# Antibody mutations against a bacterial methylated-DNA--[protein]-cysteine S-methyltransferase

Target sequence: MTKFQKKIYNFVSAIPKGKTASYKEVATAIGHPKAYRAVGNALNCNPQIGVIPCHRVIKSNGQIGNYVLGVKKKLELLSKERVKNS

Starting antibody Fv, with each chain numbered sequentially: VH: QVQLQESGPGLVKPSQTLSLTCTVSGGSISSSDYYWSWIRQPPGKGLEWIGVIDYDGDTNYSPSLKSRVSISWDTSKNQFSLKLSSVTPADTAVYYCARRDVNRFFGGLDYWGQGTMVTVSS VL: QSALTQPPSVSGTPGQSVTISCAGANNNDFFIIYVSWYQQLPGTAPKLMIYKDNTRPSGIPDRFSGSKSGNTASLTISGLQAEDEADYYCASLYGSSGWVFGTGTKLTVL

Predicted structure:
């Protein structure tokens, strides 16, 4: 696991239940503001699916983006956590 | 105006369980905007985060205290509580409860109780 | 040992600027995310001065500012006043929803 991946998983693990962050927000928070595609790649390599809450990372335009277990599952997890858009 | 008030015994004997309650007024502890935390400060020392309870009642604890700590709530009384088992004199501290703003901007601990001193002594 | 290190003390004279550092471990074990800063006057509860690295809550004077570069955060107090004499703590998120407080800095106004 790279230092870059560890930073991403540490940040993502701190996203509160019911809240989300964008790929750009994750990239900025870890000190690599232009690396949002690489953030997506790291989340697809999530070593602890269901423990590291990568489903809480969505696109900055509000679209949910991809998920290792599929978009339908990501939507289910976000709904169960009562994610709000307002 | 949200207000937090700690309550509980100021003196606890070694090996017993320290039990504190935080009463919240002016807001609901089940609001999805906030988590609720316990923090302590030994006399003359720094702040130490103990743990948190979220708006669903799920908890997370400091690794150093996890084996001895339990945080719970009573939403009907708008209260959350700390239990710390098997206390020693090293657990002597001022204990604070605090509110954490968990909106997407990752707010800080914005409201604190006044703190309550707990002494662990035989 | 705290994973967030602050200098034990800093001092300045009225009107000067002082900076208090908050450094995370320079290894793979700890990375600071979204730092907040707290002022603690003697005998009182801590007060939130800065959150999310550089954002002031309502009512906090703009002479208090925060920044972060790499794994080090900083609190800068410009136009130092006697009332700023206090203990200052940084805090960062650590792992799943946990907080770690820095070691604390005593600010003395000479």
């Amino acid at each position: 696991m790279t230092k870059f991946q560890k930073k991403i998983y540490n940040f993502v693990s701190a996203i509160p239940k019911g809240k989300t962050a964008s790929y750009k927000e994750v990239a900025t928070a870890i000190g690599h503001p232009k690396a949002y595609r690489a953030v997506g790649n790291a989340l697809n390599c999530n070593p602890q699916i269901g423990v590291i809450p990568c489903h809480r990372v969505i696109k900055s335009n509000g679209q949910i983006g991809n998920y290792v277990l599929g978009v339908k599952k990501k939507l289910e997890l976000l709904s169960k956590e009562r994610v709000k858009n307002s | 105006q949200v207000q937090l008030q700690e309550s509980g015994p100021g003196l606890v004997k070694p090996s017993q369980t320290l039990s504190l309650t935080c009463t919240v007024s002016g807001g609901s502890i089940s609001s999805s905007d906030y988590y609720w935390s316990w923090i302590r400060q030994p006399p003359g020392k720094g702040l130490e985060w103990i743990g948190v309870i979220d708006y669903d009642g799920d908890t997370n604890y400091s690794p150093s205290l996890k084996s001895r700590v339990s945080i719970s709530w009573d939403t009907s009384k708008n209260q959350f509580s700390l239990k710390l088992s098997s206390v020693t004199p090293a657990d002597t501290a001022v204990y604070y409860c605090a509110r954490r703003d968990v909106n997407r901007f990752f707010g800080g601990l914005d409201y604190w109780g006044q703190g309550t001193m707990v002494t662990v002594s035989s | 040992q705290s994973a967030l290190t602050q200098p034990p003390s800093v001092s300045g004279t009225p009107g000067q600027s002082v900076t208090i550092s908050c450094a995370g471990a320079n290894n793979n074990d700890f990375f600071i995310i979204y730092v907040s800063w707290y002022q603690q006057l003697p005998g009182t509860a801590p007060k939130l001065m800065i959150y999310k690295d550089n954002t002031r809550p309502s009512g906090i004077p703009d002479r208090f500012s925060g920044s972060k570069s790499g794994n080090t955060a900083s609190l800068t107090i410009s136009g130092l006043q006697a009332e700023d004499e206090a203990d200052y703590y940084c805090a960062s998120l650590y792992g799943s929803s946990g907080w770690v407080f820095g070691t604390g800095t005593k600010l003395t106004v000479l």

Every structure and outcome here is a computational prediction, and none comes from a laboratory measurement.

## Step 1: heavy Ser32 to Leu, heavy Phe105 to Trp

Predicted binding is stronger with these two mutations. In CDR-H3, Phe105 has no consistent contact, whereas Trp105 rests against target Phe11, Ile15, Pro16, Lys19 and Ala21. The larger indole plausibly covers a nonpolar patch that the phenyl ring misses. Position 32 in CDR-H1 stays peripheral, trading glancing contacts with target Lys19 and Lys84 for one with Arg82. Their separate contributions are unknown, and both mutations enter the working design.

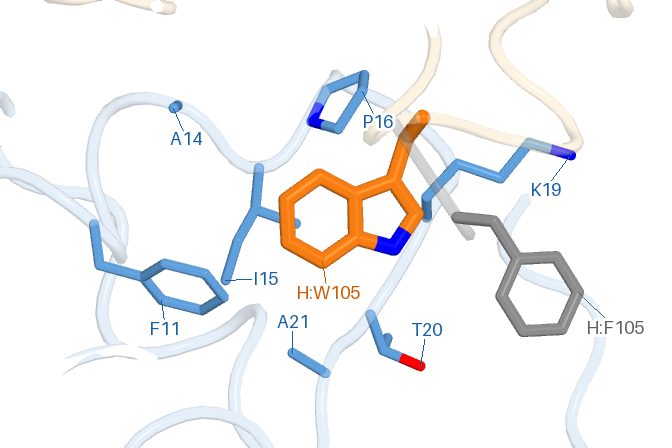
Heavy Phe105 to Trp near target Phe11, Ile15 and Pro16, with the old binder overlaid on the new pose (old side chain gray, new orange, target blue). Throughout, dashed lines are the polar contacts of just the one model drawn; only those that persist from model to model count as bonds in the text.

## Step 2: heavy Tyr55 to Asp, light Ser96 to Thr

The calculation strongly disfavors this pair and finds no reliable pose. Heavy Tyr55, in CDR-H2, packs against target Lys17 and Arg82 and hydrogen-bonds to the backbone of Lys17, Gly18 and Glu81. Light Ser96, in CDR-L3, only grazes target Ser13. The lost ring is therefore the likelier cause, and the working design keeps both original residues.

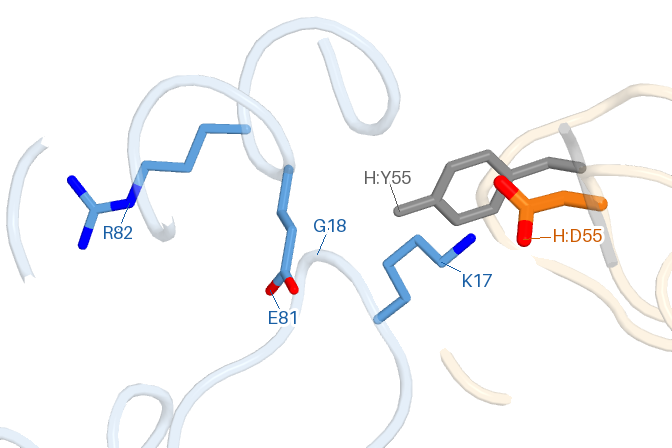
Heavy Tyr55 to Asp, with target Lys17, Gly18, Glu81 and Arg82.

## Step 3: heavy Leu32 to Ile, heavy Tyr55 to Glu

These mutations are predicted to destabilize the complex severely, again leaving its pose uncertain. Leu32 has little contact to lose. Glutamate reaches farther than aspartate, but it too lacks a ring and cannot donate hydrogen bonds to backbone carbonyls, which may outweigh any attraction to target Lys17 and Arg82. Neither mutation is kept.

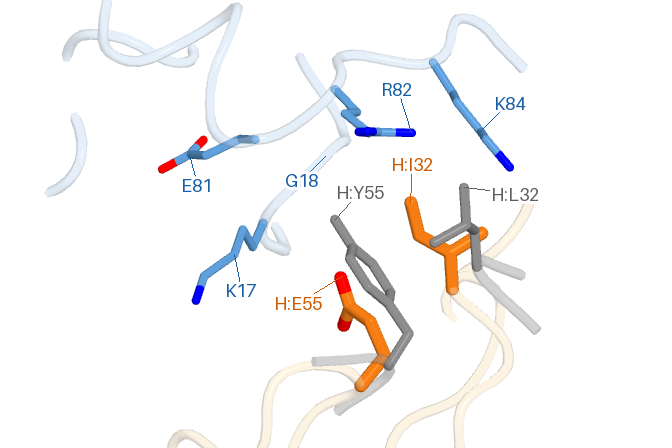
Heavy Tyr55 to Glu and Leu32 to Ile, with target Lys17, Glu81, Arg82 and Lys84.

## Step 4: heavy Tyr55 to His, heavy Asp56 to Gln

This variant is predicted to bind better. His55 preserves the packing on target Lys17 and the hydrogen bond to the Glu81 backbone, and its own backbone bonds to that of Asn85. Position 56 gives up salt bridges with target Lys17 and Arg82. Gln56 instead hydrogen-bonds to Lys17 and the backbone of Lys80, Glu81 and Val83, and packs on Glu81.

An amide can both donate and accept hydrogen bonds, which probably suits the exposed backbone where this target helix ends. Heavy Leu32 also settles against target Arg82 and Lys84, and heavy Asp33 pairs with Lys19, while light Asp29 loses its packing on Lys6. The mutations are carried forward together.

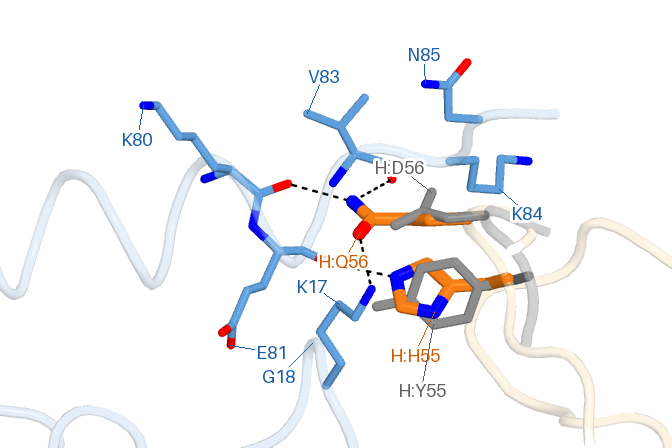
Heavy Tyr55 to His and Asp56 to Gln, with target Lys17, Lys80, Glu81, Val83 and Asn85.

## Step 5: heavy Asp54 to Trp, light Gly95 to Tyr

Predicted binding is much weaker. Heavy Asp54 forms a salt bridge with target Lys17, which Trp54 merely brushes. In CDR-L3, Tyr95 packs on target Ser13, where glycine makes only light contact, but the new contacts of heavy Leu32 and Asp33 disappear. Lost charge pairing, added bulk or both may be responsible. The pair is dropped.

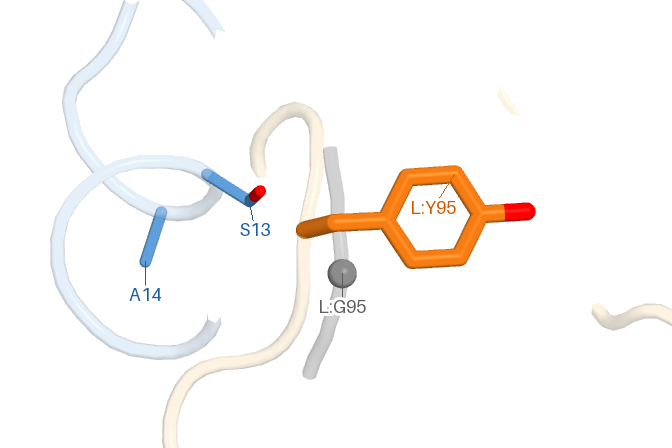
Light Gly95 to Tyr, with target Ser13 and Ala14.

## Step 6: heavy His55 to Asn, heavy Phe106 to Ile

Together these are predicted to diminish binding sharply. Asn55 hydrogen-bonds to the backbone of target Lys17 but loses histidine's contacts, and neighboring Gln56 loses part of its network. In CDR-H3, Phe106 lies against target Phe11, Ile15 and Pro16, whereas Ile106 only skims Ala14. Each mutation removes a flat ring from the interface, so either could explain the decline. The working design is unchanged.

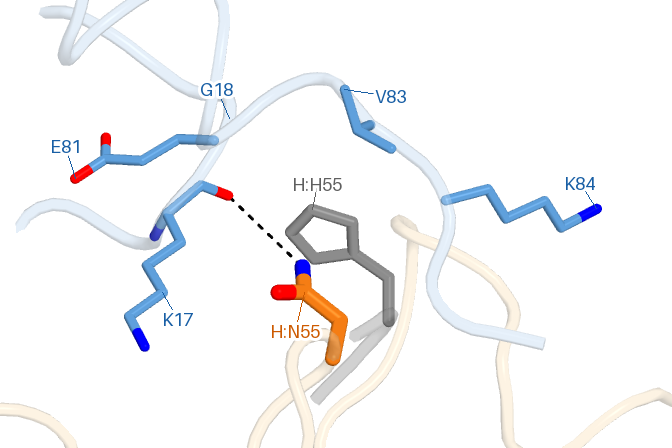
Heavy His55 to Asn, with target Lys17, Gly18, Glu81 and Val83.

## Step 7: heavy Tyr35 to Asn

The calculation favors this single mutation. Tyr35, in CDR-H1, packs on target Pro16 and hydrogen-bonds to the Lys17 backbone, while Asn35 makes no lasting contact. Elsewhere, heavy Trp105 gains a hydrogen bond to the target Thr20 backbone and light Phe31 packs on Lys6, although heavy Leu32 leaves Lys84 and heavy Phe106 leaves Phe11. The smaller residue may let nearby loops settle, but the contacts do not clearly explain the gain. Asn35 joins the working design.

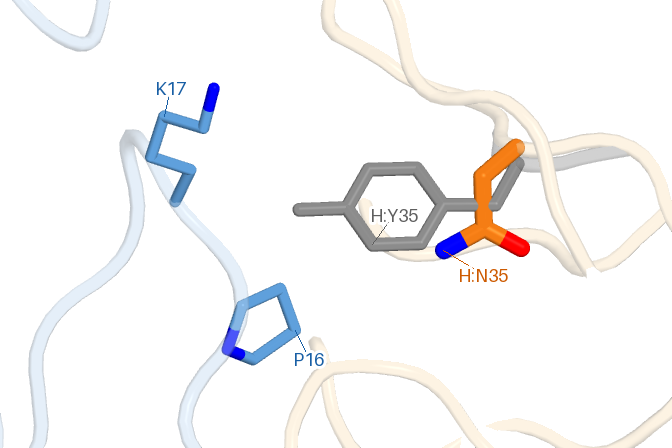
Heavy Tyr35 to Asn, with target Pro16 and Lys17.

## Step 8: heavy Trp105 to Gly

Predicted binding is far weaker, and no dependable pose emerges. Glycine has no side chain to cover the patch running from target Phe11 to Ala21, and it may also make CDR-H3 more flexible. Because this mutation stands alone, it points directly to Trp105 as an anchor. The tryptophan stays.

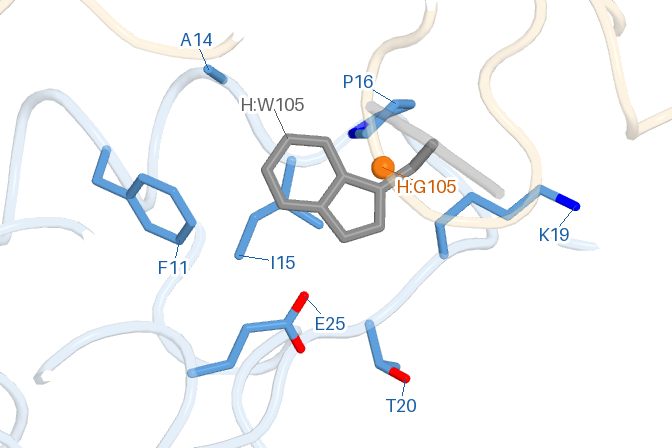
Heavy Trp105 to Gly, overlaid on the earlier pose, with target Phe11, Ile15, Pro16, Lys19 and Thr20.

## Step 9: heavy Asp54 to Ala, light Leu93 to Val

The variant is predicted to bind much worse and cannot be placed with confidence. Alanine cannot form the salt bridge to target Lys17, and valine in CDR-L3 may be too short to reach target Ala14 as leucine does. Both a large and a small replacement for Asp54 have now fared poorly, suggesting that its charge matters, though neither is tested alone. Both mutations are discarded.

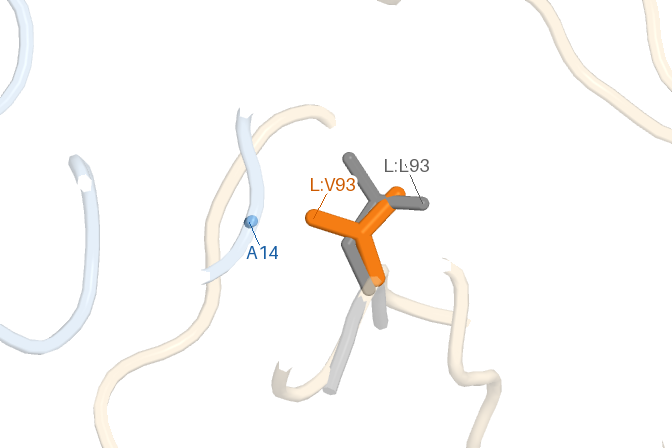
Light Leu93 to Val, with target Ala14.

## Step 10: heavy His55 to Asp, heavy Asn103 to Gln

This combination is predicted to destabilize the complex substantially. Asp55 holds no stable contact, and heavy Gln56 loses its hold on target Lys80 and its packing on Glu81. In CDR-H3, Gln103 hydrogen-bonds through its backbone to target Lys19, which Asn103 hardly reaches. That gain apparently cannot offset the losses around position 55, and the working design stands.

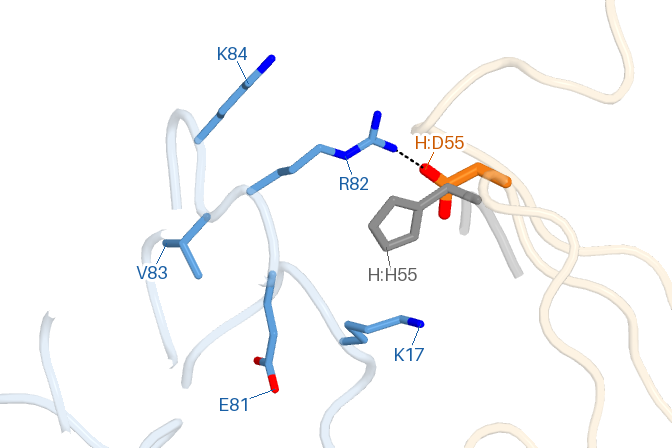
Heavy His55 to Asp, with target Lys17, Glu81, Arg82 and Val83.

## Step 11: heavy Gly57 to Ala, light Leu93 to Lys

These mutations are strongly disfavored by the calculation. Light Lys93 still packs on target Ala14, and heavy position 57 loses only a faint contact with Asn85. Heavy Trp105 loses its bond to target Thr20, and light Phe31 leaves Lys6. Such modest changes hardly explain so large a fall. A charge beside a nonpolar patch, or strain in CDR-H2 without its glycine, may contribute. Neither mutation is retained.

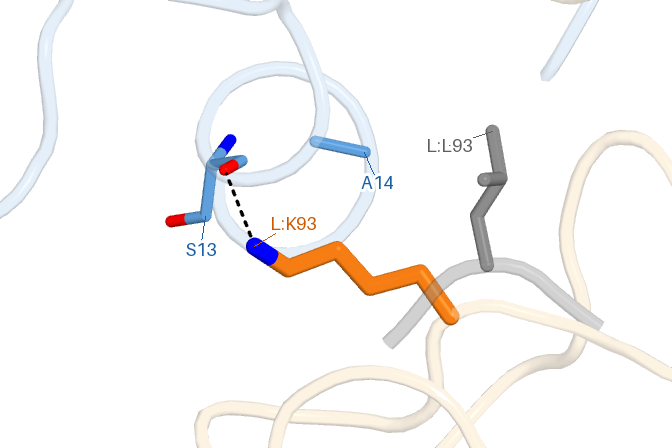
Light Leu93 to Lys, with target Ser13 and Ala14.

## Step 12: light Tyr34 to Asn

Predicted binding is weaker. Tyr34, in CDR-L1, packs on target Phe11 and Ala29, while the shorter, polar Asn34 engages neither. Heavy Trp105 also loses contact with target Ile15, so the tyrosine may both cover nonpolar surface and support the neighboring anchor. Tyr34 remains.

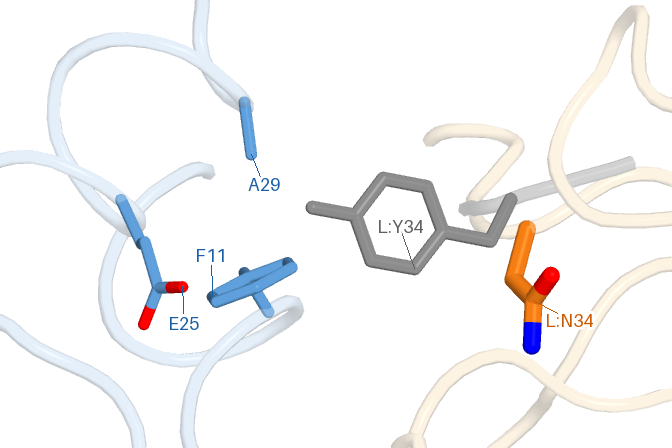
Light Tyr34 to Asn, with target Phe11, Glu25 and Ala29.

## Step 13: light Tyr34 to Asp, light Gly95 to Leu

The pair is predicted to diminish binding greatly. The antibody shifts, so that Asp34 forms a salt bridge with target Lys19 and Leu95 meets target Leu75. Meanwhile heavy Asp54 and His55 lose Lys17, and heavy Leu32 loses Arg82. The new contacts seem a poor exchange for the established ones, and the mutations are set aside.

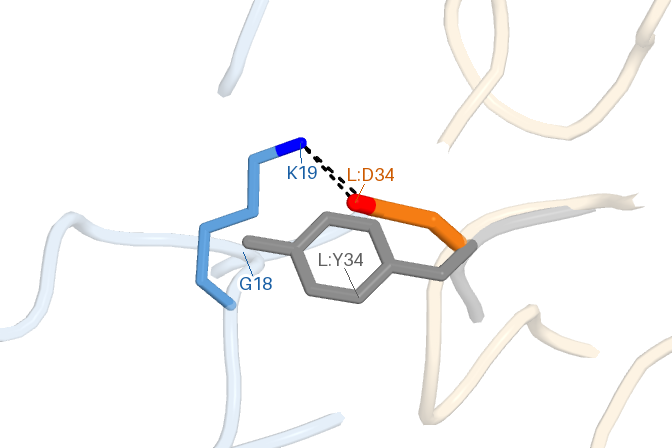
Light Tyr34 to Asp, with the old binder overlaid on the new pose, beside target Gly18 and Lys19.

## Step 14: heavy Ser30 to Ile, light Gly95 to Phe

This variant is predicted to bind far worse. Both positions gain contact: heavy Ile30, in CDR-H1, packs on target Asn85, and light Phe95 packs on Asn10, Ser13 and Ile52, with a backbone hydrogen bond to Asn10. However, heavy Trp105 loses target Lys19 and Thr20, and light Ile33 loses Asn10. Bulk at the edges may unseat the center, so the working design keeps serine and glycine.

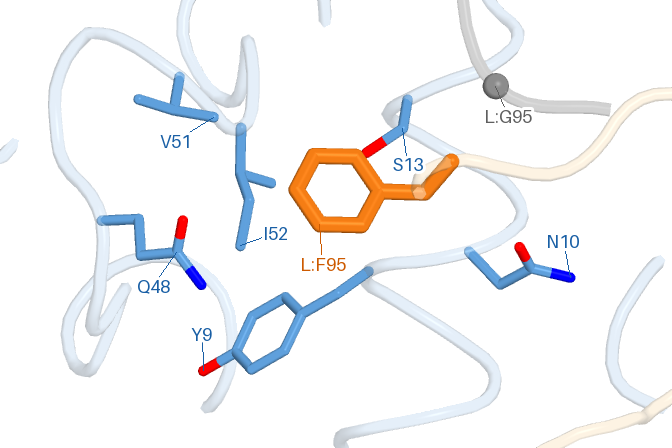
Light Gly95 to Phe, with target Asn10, Ser13 and Ile52.

## Step 15: light Tyr34 to Lys, light Leu93 to Arg

Predicted binding is much weaker, with no trustworthy pose. The mutations replace residues that pack on target Phe11, Ala29 and Ala14 with positive charges. These probably suit neither the nonpolar patch nor the lysine-rich surface around it. Neither is adopted.

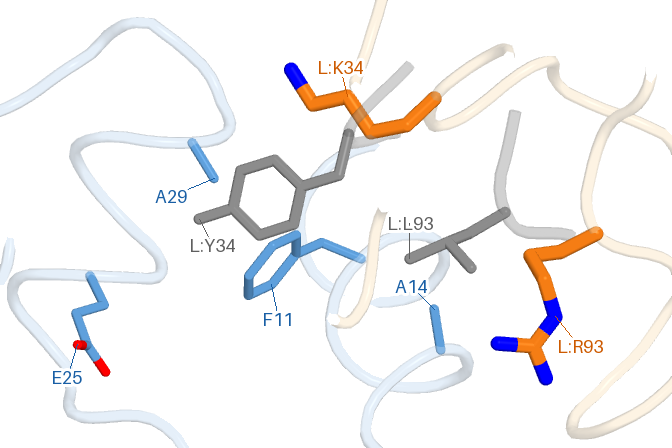
Light Tyr34 to Lys and Leu93 to Arg, with target Phe11, Ala14, Glu25 and Ala29.

## The resulting design

The best design is the one from step 7, with five heavy-chain mutations: Ser32 to Leu, Tyr35 to Asn, Tyr55 to His, Asp56 to Gln and Phe105 to Trp. It is predicted to bind far better than the starting antibody, although its modelled interface is only moderately confident.

Final sequence: VH: QVQLQESGPGLVKPSQTLSLTCTVSGGSISSLDYNWSWIRQPPGKGLEWIGVIDHQGDTNYSPSLKSRVSISWDTSKNQFSLKLSSVTPADTAVYYCARRDVNRWFGGLDYWGQGTMVTVSS VL: QSALTQPPSVSGTPGQSVTISCAGANNNDFFIIYVSWYQQLPGTAPKLMIYKDNTRPSGIPDRFSGSKSGNTASLTISGLQAEDEADYYCASLYGSSGWVFGTGTKLTVL

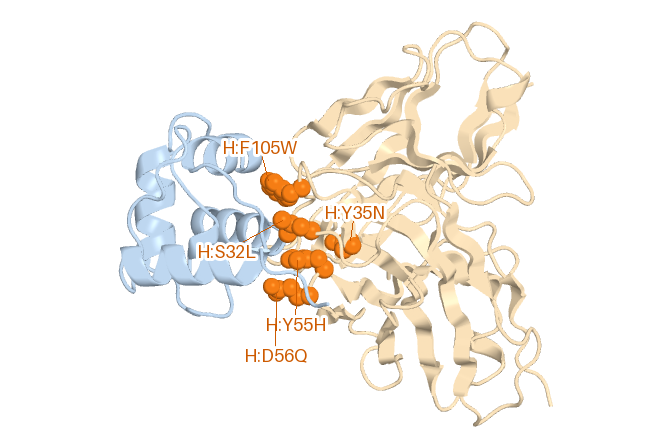
The final complex, with the target pale blue, the binder pale orange and the side chains that differ from the start as orange spheres.

## What this target wants

The predictions favor aromatic and aliphatic cover for the target patch formed by Phe11, Ala14, Ile15, Pro16 and Ala29. Single mutations support a large ring at heavy 105 and tyrosine at light 34. Light Ile33, light Leu93 and heavy Val102 complete the cover, while light Phe31 and Asp29 engage the helix around target Lys6.

At target Lys17 and the stretch from Lys80 to Asn85, the favored arrangement has acids at heavy 54 and 58, a hydrogen-bonding ring at heavy 55 and glutamine at heavy 56. Nearby, heavy 35 does better with asparagine than with tyrosine.

The calculations argue against acids or asparagine at heavy 55, removal of the charge at heavy 54, charges at light 34 or 93, and bulk at light 95. These cautions come from paired mutations and are correspondingly less certain. Added contacts appear to help little when they disturb the packing around heavy Trp105 or the hydrogen bonds of CDR-H2.